The starting design was a 122-residue nanobody against a type II toxin-antitoxin system RelE/ParE family toxin from Prosthecobacter sp. None of the binders was made or tested, so all structures and outcomes are computed predictions.

Target sequence: MTPITWDDEAKCELNCSALYLAKRGGRELGERFLKEVETAVAGAGNDPARHRKFRRDARKVRVERFPYHVVYWHDEADGSIHIVAIAHTSREPDYWRERVPN

Starting nanobody: QVQLVESGGGSVQPGGSLRLSCVVSGYTGKIKAAGWFRQVPGKGLEWVSGILLTFEVAYYADSVKGRFTISQDNAKNTVYLQMNSLKPEDTAMYYCAASSGTYILLGDFDYWGKGTQVTVSS

Computed backbone of the complex, before any changes:
Amino acid sequence: MTPITWDDEAKCELNCSALYLAKRGGRELGERFLKEVETAVAGAGNDPARHRKFRRDARKVRVERFPYHVVYWHDEADGSIHIVAIAHTSREPDYWRERVPN
Amino acid sequence: QVQLVESGGGSVQPGGSLRLSCVVSGYTGKIKAAGWFRQVPGKGLEWVSGILLTFEVAYYADSVKGRFTISQDNAKNTVYLQMNSLKPEDTAMYYCAASSGTYILLGDFDYWGKGTQVTVSS
């Protein structure tokens, strides 16, 4: 399996976004969001290079049916991915730029 | 039918370590989140740590960050809390909680254990 690590801020974004959606649309909506994030993260892990680099060497994959992307960085040396952000599409395009591994 | 049983509590001197275990039995659906809470008699519950089991992503209260580690063993249906560098203020009854949803920080857990006592004293 592809090793997956999470930026501390991305962890916060995951939890806060799921809670926000659950409060607005009920528990099922929050659970659906997390399932779609799971699918997006799995897709990135299965084929890390499928999504082209877009900013700061990071790549993104859409969270299906939600206005979010999973932003990740691919360590080509060991094949791992680092989850940089769970980014709402209304945020500045590279607000997460300081989270990208050097 | 779902039961959570905590173990591993006890007495320890300041600076010591304990590992709490929470065994989940009667598990008929997916548990998506688990966590630990603690309570000093006469006070409210304080959230300590939580984990989103699907993502294996852990969260910590500021008061325990860096000292406590939550983890899981899916094969044993067990959630752990490794507690290092224990302080007298960590003395409390520790409760395991689990949810089929993702309400770690809301305290909206579906299932609760009966607790295990942790006492830190010199």

Residues are numbered sequentially along each chain, not by an antibody scheme. The nanobody sat on a largely helical surface, using its CDR2 and CDR3 loops. In CDR2, Phe55 lay against target Trp6, Leu14, Leu34, Val37 and Glu38, and Tyr59 against target Lys11 and Asn15. CDR3 reached target Asn15, Leu19, Ala22 and Leu34, and made hydrogen bonds and a salt bridge to target Arg27.

## Design 1

Binder Glu56, a CDR2 residue with no stable target contact, was changed to Arg. The variant was predicted to bind more strongly than the starting design and became the working design. Arg56 made no stable contact either, so the contacts did not explain the gain.

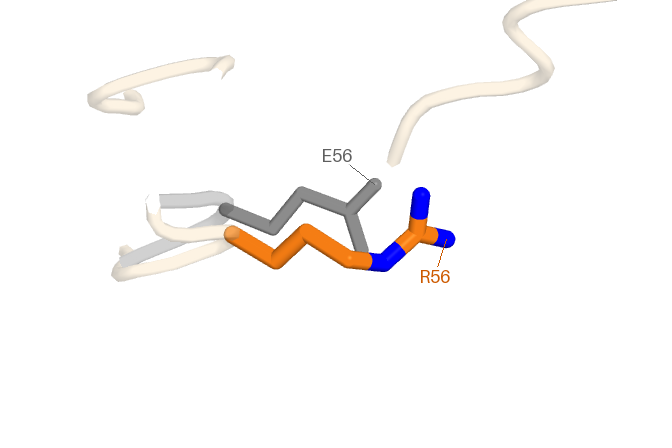
Glu56 to Arg, with the old side chain gray and the new one orange; target residues, blue in close-ups, are too distant to appear here. Here and below, any dashes link polar atoms that lie close in one sampled model; the description keeps to bonds found in a majority of the models.

## Design 2

Leu52 to Gln and Ala58 to Thr changed CDR2 residues that grazed target Leu14 and Lys11, respectively. The predicted advantage lay with the working design, which was kept. Gln52 had no lasting contact and Thr58 still only grazed Lys11, so a little hydrophobic contact may have been lost without compensation.

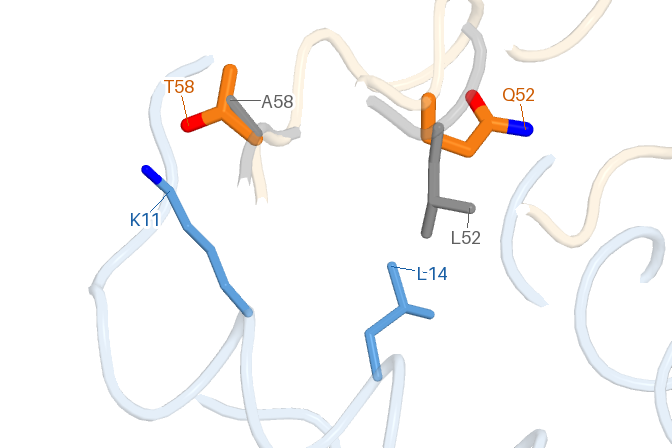
Leu52 to Gln and Ala58 to Thr, with target Lys11 and Leu14.

## Design 3

Phe55 to Leu, Ala58 to Thr and Thr102 to Tyr came together. Phe55 had covered the hydrophobic patch around target Trp6, Ala58 had brushed target Lys11, and Thr102 in CDR3 had touched target Leu34. The modelled hold was firmer than the working design's, and all three were carried forward.

Leu55 packed against target Trp6, Val37, Glu38 and Val41, and its backbone hydrogen-bonded to Trp6. Thr58 hydrogen-bonded to Lys11, while Tyr102 lay along target Leu34, Lys35 and Glu38 and hydrogen-bonded to Glu38. Binder Thr54 and Arg56 also gained bonds, to Glu38 and the target Thr2 backbone. The smaller leucine may have let CDR2 settle closer, though no substitution could be credited alone.

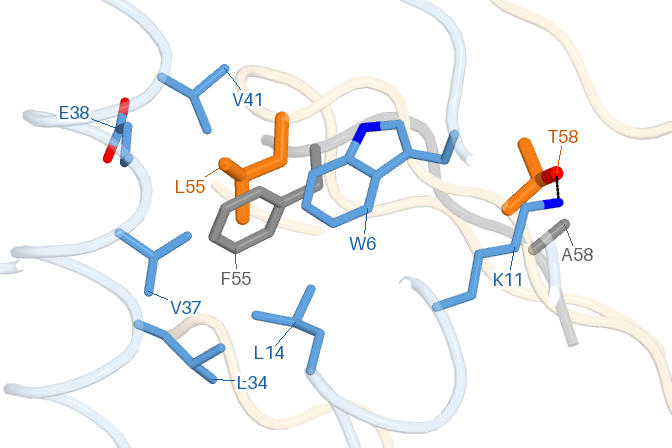
Phe55 to Leu and Ala58 to Thr, with target Trp6, Lys11, Val37 and Val41.

## Design 4

Tyr102 to Asp replaced the ring lying along the target helix, and Asp108 to Asn altered a CDR3 residue salt-bridged to target Arg27. Predicted binding was on par with the working design, which stayed. Asp102 still touched target Leu34 but sat near the like charge of Glu31, and Asn108 lost the bridge. New contacts from binder Tyr59 and Ile104 around target Asn15 may have offset these costs.

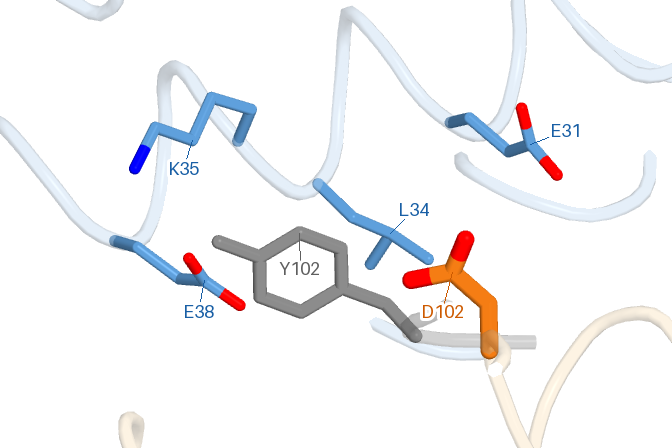
Tyr102 to Asp, with target Glu31, Leu34, Lys35 and Glu38.

## Design 5

The substitutions were Arg56 to Phe, Tyr103 to Asn and Asp108 to Tyr. The old residues had contacted the target's N-terminus, Leu19 and Arg27, respectively. The variant was predicted to bind comparably to the working design and was not adopted. Phe56 preserved packing against target Met1 and Ile4, Tyr108 leaned on Arg27, and Asn103 made no stable contact. Aromatic packing may have made up for lost polar interactions.

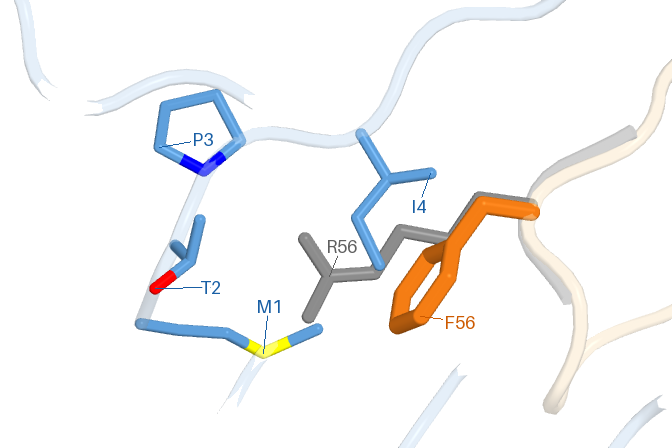
Arg56 to Phe, with target Met1 through Ile4.

## Design 6

This design combined Val57 to Ala, Tyr103 to Phe and Leu105 to Ile. Val57 had touched target Trp6 and Lys11, Tyr103 target Leu19, and Leu105 target Asn15 and Leu19. The predicted advantage went to the variant, which became the working design.

Ala57 and Ile105 kept the same partners, whereas Phe103 settled among target Ala18, Leu19, Ala22, Arg27, Gly30, Glu31 and Leu34, with a backbone hydrogen bond to Glu31. Without a hydroxyl to bury, the ring plausibly fitted better into this groove between helices, although its effect was not isolated.

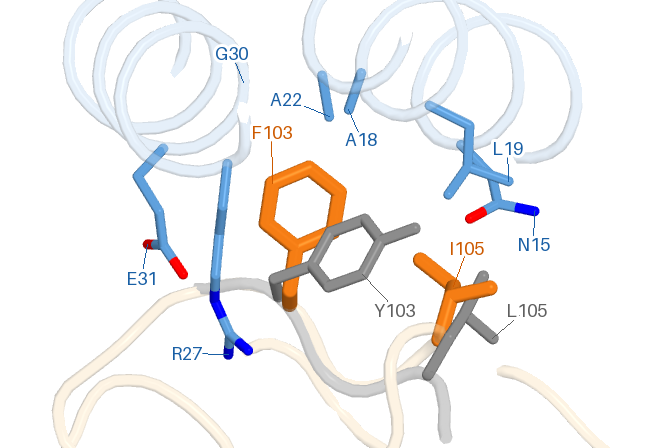
Tyr103 to Phe and Leu105 to Ile, with target Asn15, Ala18, Leu19, Gly30 and Glu31.

## Design 7

Leu55 to Phe, Thr58 to Ile and Tyr59 to Ile all fell in CDR2. Leu55 had occupied the target Trp6 patch, and the other two had hydrogen-bonded to target Lys11. The predicted hold was far looser, and the working design stood. No reliable pose emerged. Because Phe55 had been accommodated at the start, losing the polar side chains at 58 and 59 may have mattered more.

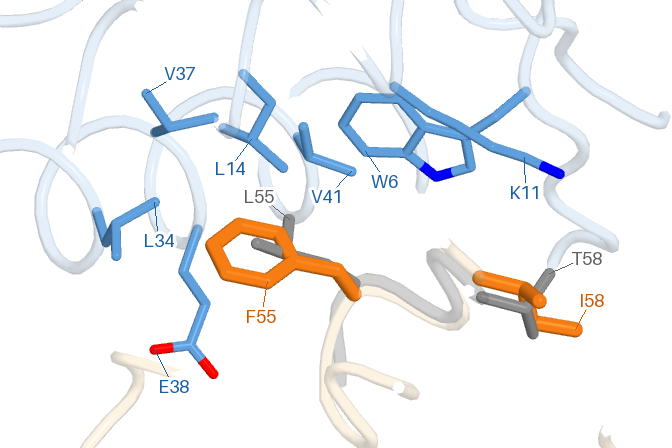
Leu55 to Phe and Thr58 to Ile, with target Trp6, Lys11, Val37 and Val41.

## Design 8

Leu52 to Gln was paired with Thr54 to Ser. Leu52 had skimmed target Leu14, and Thr54 had packed against and hydrogen-bonded to target Glu38. Binding was predicted to be tighter than in the working design, and both were kept.

Ser54 preserved the Glu38 interactions. Gln52 hydrogen-bonded to target Asn15, as did binder Tyr59, which gave up its bond to the target Lys11 backbone. Gln52 had found no partner in design 2, so its value may have depended on the surrounding residues.

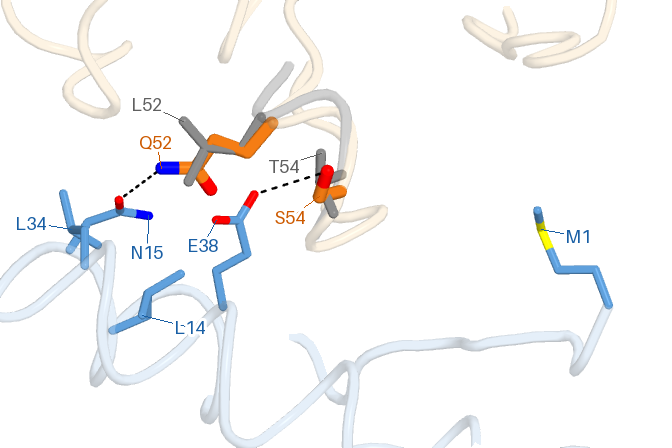
Leu52 to Gln and Thr54 to Ser, with target Leu14, Asn15 and Glu38.

## Design 9

Leu55 to Lys, the sole substitution, replaced the side chain resting on target Trp6, Val37, Glu38 and Val41. The variant was predicted to be a far weaker binder than the working design and was dropped. It could not be placed with confidence. The likely cause was the cost of burying a charge in a mostly hydrophobic patch.

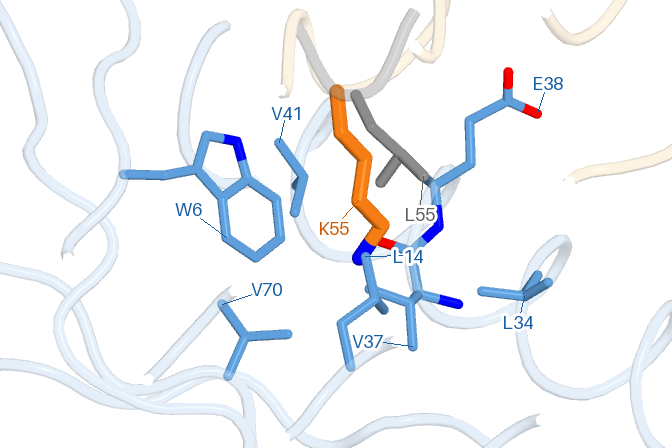
Leu55 to Lys laid onto the earlier design's pose, with target Trp6, Leu34, Val37 and Val41.

## Design 10

Ser100 to Arg and Asp110 to Ala changed CDR3 residues that by then had no stable target contact. The variant had the predicted advantage and became the working design. Neither new residue engaged the target, but the binder's Leu106 backbone hydrogen-bonded to target Arg27 as the Asp108 salt bridge disappeared. An indirect effect of loop shape or charge was possible, though the contacts gave no clear explanation.

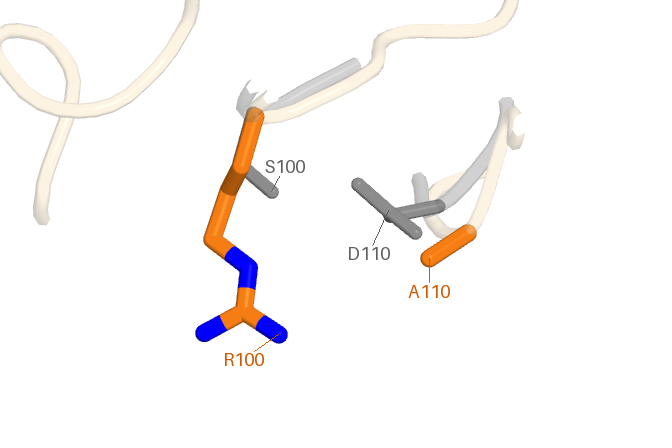
Ser100 to Arg and Asp110 to Ala, with no target residue near enough to draw.

## Design 11

Leu55 to Arg, Gly101 to Ser and Phe103 to His were combined. Leu55 had filled the target Trp6 patch, Gly101 had grazed target Glu31, and Phe103 had occupied the helical groove. Against the working design, the computed hold was far looser, and none was kept. No dependable pose was found, probably because two hydrophobic contacts had been given charged or polar side chains.

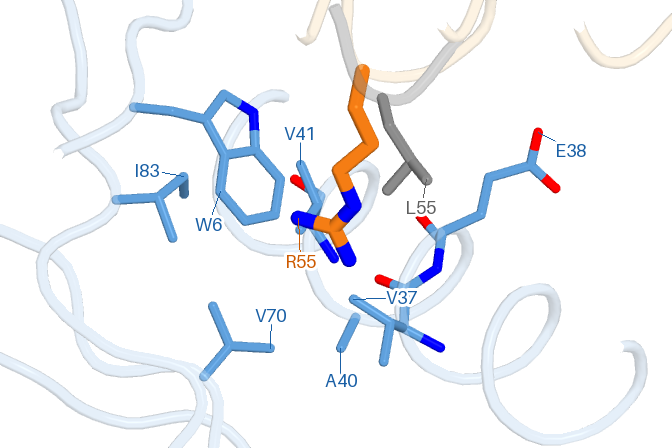
Leu55 to Arg laid onto the earlier design's pose, with target Trp6, Val37, Glu38 and Val41.

## Design 12

Leu55 to His and Arg56 to Tyr altered the residue on the target Trp6 patch and its neighbor on target Met1 and Ile4. Binding was expected to be far looser, so the working design remained. Tyr56 kept the same partners. His55 retained the backbone bond to Trp6 and hydrogen-bonded to the target backbone at Leu34 and Glu38, but stopped packing against Trp6 and Val41. The added bonds apparently could not replace nonpolar packing.

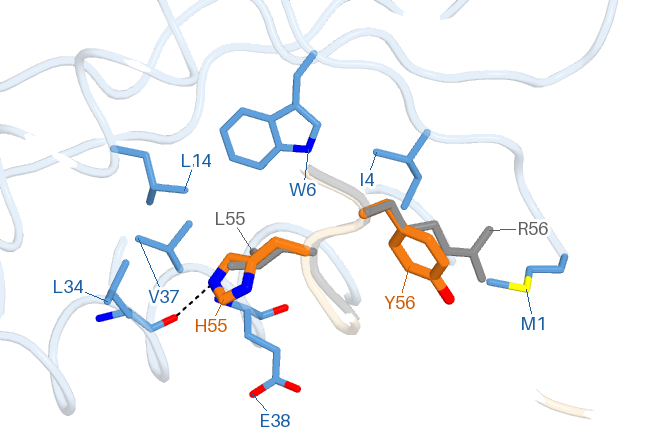
Leu55 to His and Arg56 to Tyr, with target Met1, Ile4, Trp6, Leu34 and Glu38.

## Design 13

Phe103 to Gln removed the ring from the target's groove, and Asp108 to Glu lengthened a side chain that just reached target Arg27. The variant was predicted to bind more weakly than the working design and was set aside. Neither new residue held a contact, and binder Gln52 lost its bond to target Asn15. Emptying the groove probably outweighed a new salt bridge between binder Lys32 and target Glu38.

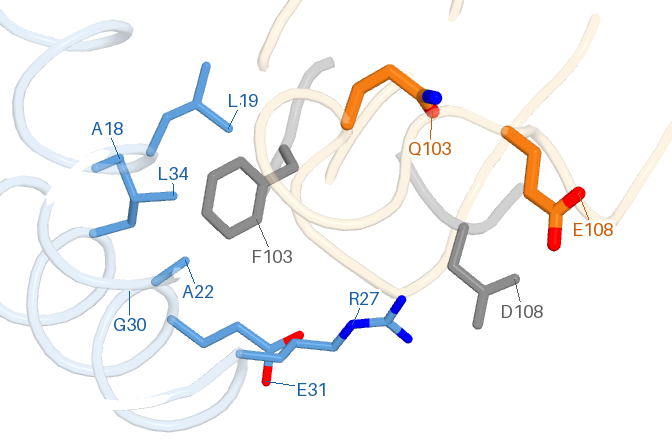
Phe103 to Gln and Asp108 to Glu, with target Ala18, Leu19, Arg27 and Leu34.

## Design 14

The substitutions were Thr58 to Lys, Leu106 to Glu and Gly107 to Trp. The Thr58 and Leu106 backbones had bonded to target Lys11 and Arg27, respectively, and Gly107 had brushed Arg27. The working design held the predicted advantage and was retained. Lys58 kept its backbone bond, but Glu106 only grazed Arg27 and Trp107 found no partner. Replacing a flexible glycine with a bulky residue may have disturbed the loop.

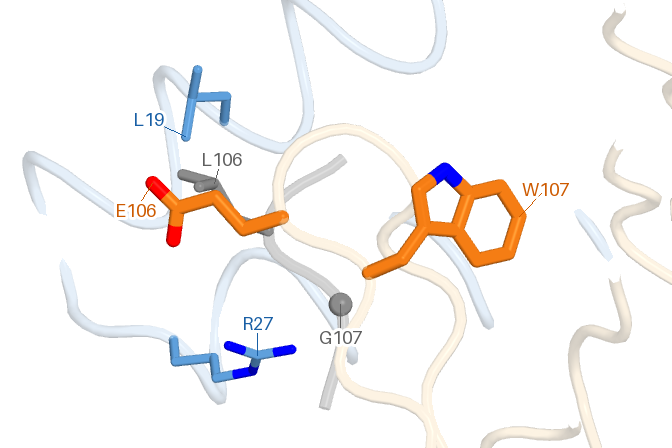
Leu106 to Glu and Gly107 to Trp, with target Leu19 and Arg27.

## Design 15

Ser54 to Asn accompanied Tyr59 to Gln. Ser54 had bonded to target Glu38, while Tyr59 had packed against target Lys11 and Asn15 and bonded to Asn15. The modelled hold was far looser than the working design's, and both were discarded.

Asn54 maintained the Glu38 contacts. Gln59 bonded to the Lys11 backbone but lacked the ring's packing, and binder Ala57 and Thr58 lost packing and a backbone bond to Lys11, although Thr58 gained a side-chain bond. This suggested that the tyrosine ring helped seat CDR2.

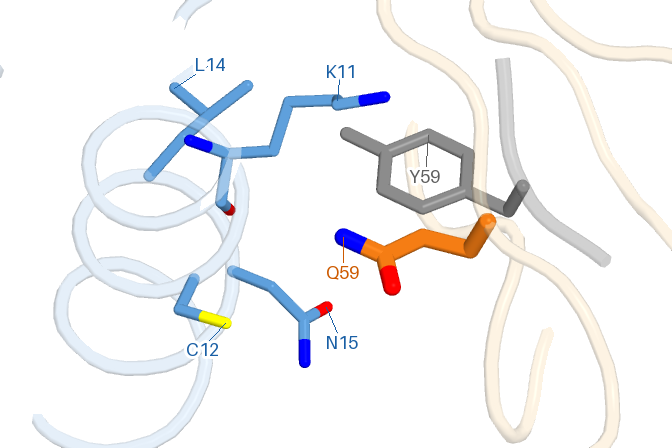
Tyr59 to Gln, with target Lys11, Cys12, Leu14 and Asn15.

## Design 16

Thr58 to Glu, Tyr59 to Met and Leu106 to Pro changed residues hydrogen-bonded to target Lys11, Asn15 and Arg27, respectively. Predicted binding was looser, leaving the working design in place. Glu58 added a salt bridge to Lys11, and binder Asp108 regained one to Arg27. However, Met59 lost Asn15, and Pro106 lost Arg27. The salt bridges seemingly did not repay those losses.

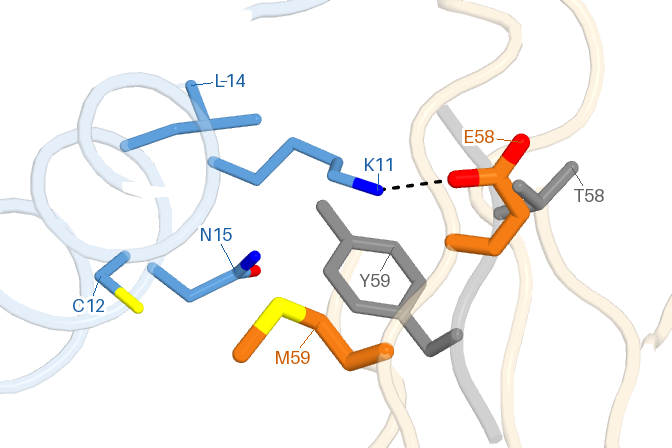
Thr58 to Glu and Tyr59 to Met, with target Lys11 and Asn15.

## Design 17

Tyr59 to Arg and Tyr102 to Gln replaced one ring on target Lys11 and Asn15 and another on target Leu34, Lys35 and Glu38. The variant was predicted to be far weaker than the working design and was not kept. Its pose was uncertain. Since Tyr102 had been replaced without net cost in design 4, Arg59 was the likelier cause, removing a ring and putting positive charge near Lys11.

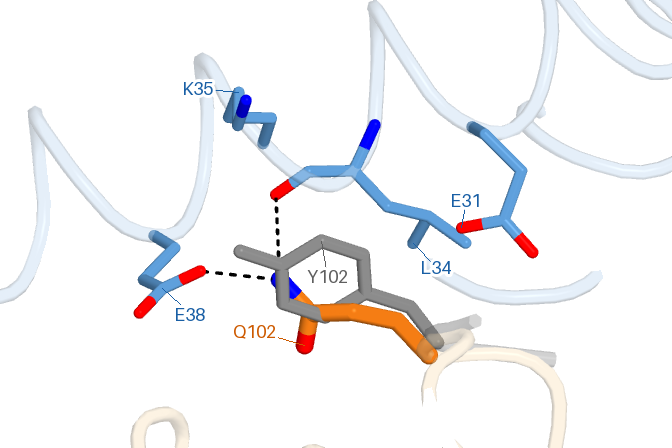
Tyr102 to Gln, with target Glu31, Leu34, Lys35 and Glu38.

## Design 18

Ala57 to Trp and Tyr102 to Trp enlarged a residue tucked against target Trp6 and Lys11 and one lying along the target's Glu38 helix. The predicted advantage went by a wide margin to the working design, which stayed. No trustworthy pose was obtained. Position 57 had accommodated valine and alanine, so tryptophan may have been too bulky, though the two effects were not separated.

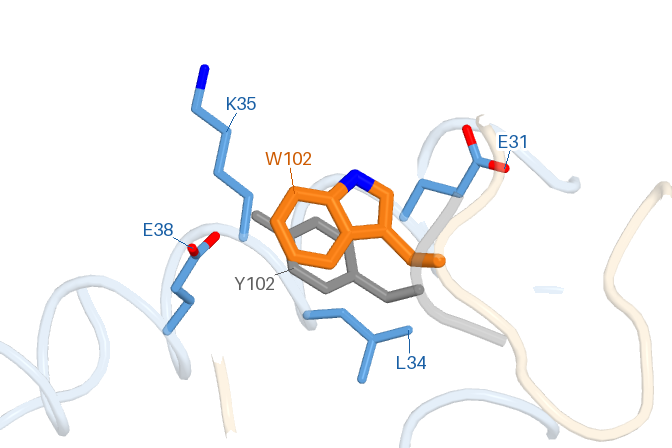
Tyr102 to Trp, with target Glu31, Leu34, Lys35 and Glu38.

## Design 19

Ser54 to Tyr and Tyr102 to Asp replaced two residues hydrogen-bonded to target Glu38. The computed hold was looser than the working design's, and neither was adopted. Tyr54 packed against Glu38 without bonding, and Asp102 touched only target Leu34. Binder Lys32 bridged to Glu38 but approached the like charge of target Lys35. Design 4 had tolerated losing both Glu38 bonds, so contacts additionally lost here by binder Leu55, Tyr59 and Leu106 may have made the difference.

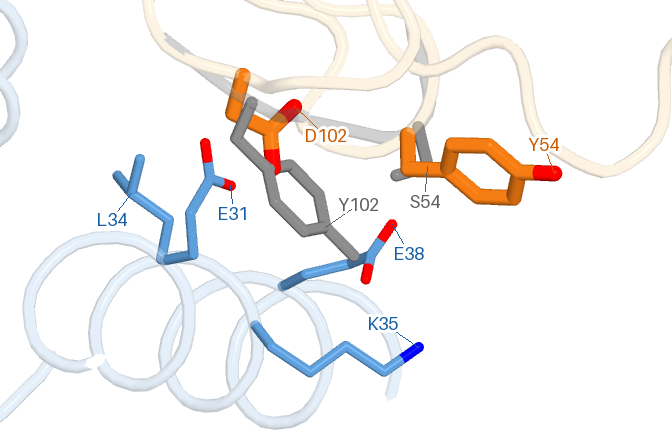
Ser54 to Tyr and Tyr102 to Asp, with target Glu31, Leu34, Lys35 and Glu38.

## The final design and the target's preferences

Design 10 was the best overall, with a confidently modelled interface and far stronger predicted binding than the start.

Final sequence: QVQLVESGGGSVQPGGSLRLSCVVSGYTGKIKAAGWFRQVPGKGLEWVSGIQLSLRATYYADSVKGRFTISQDNAKNTVYLQMNSLKPEDTAMYYCAASRGYFIILGDFAYWGKGTQVTVSS

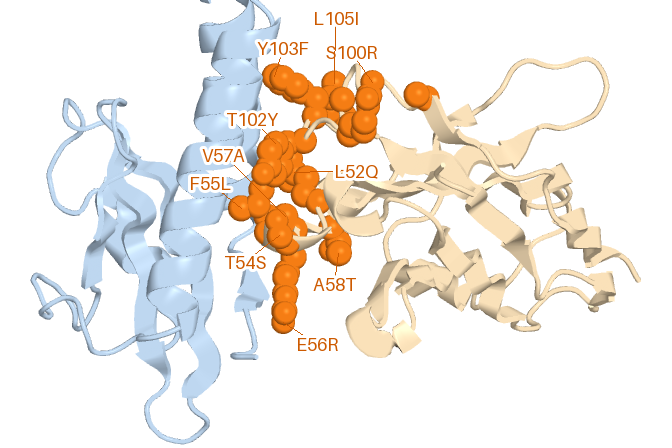
The final complex, with the target pale blue, the binder pale orange and side chains that differ from the start as orange spheres.

The predictions favored two hydrophobic anchors on the binder: leucine at 55, against target Trp6, Val37 and Val41, and phenylalanine at 103, in the groove lined by target Ala18, Leu19, Gly30 and Leu34. They also favored tyrosine at 59, combining ring packing with a hydrogen bond to target Asn15. Every design replacing it fared worse, though always alongside other substitutions.

Around these, the preferred binder had a small residue at 57, Gln52 bonded to target Asn15, and hydroxyl groups at 54 and 102 bonded to target Glu38. Its backbone at 55, 58 and 106 bonded to target Trp6, Lys11 and Arg27. Arg56, and Arg100 together with Ala110, were favored for reasons the contacts left unclear.

The predictions argued against charged or polar residues at 55 and, less directly, against polar replacements for Phe103 or bulk at 57. Extra salt bridges and hydrogen bonds did not rescue designs that gave up the packing of Leu55, Tyr59 or Phe103.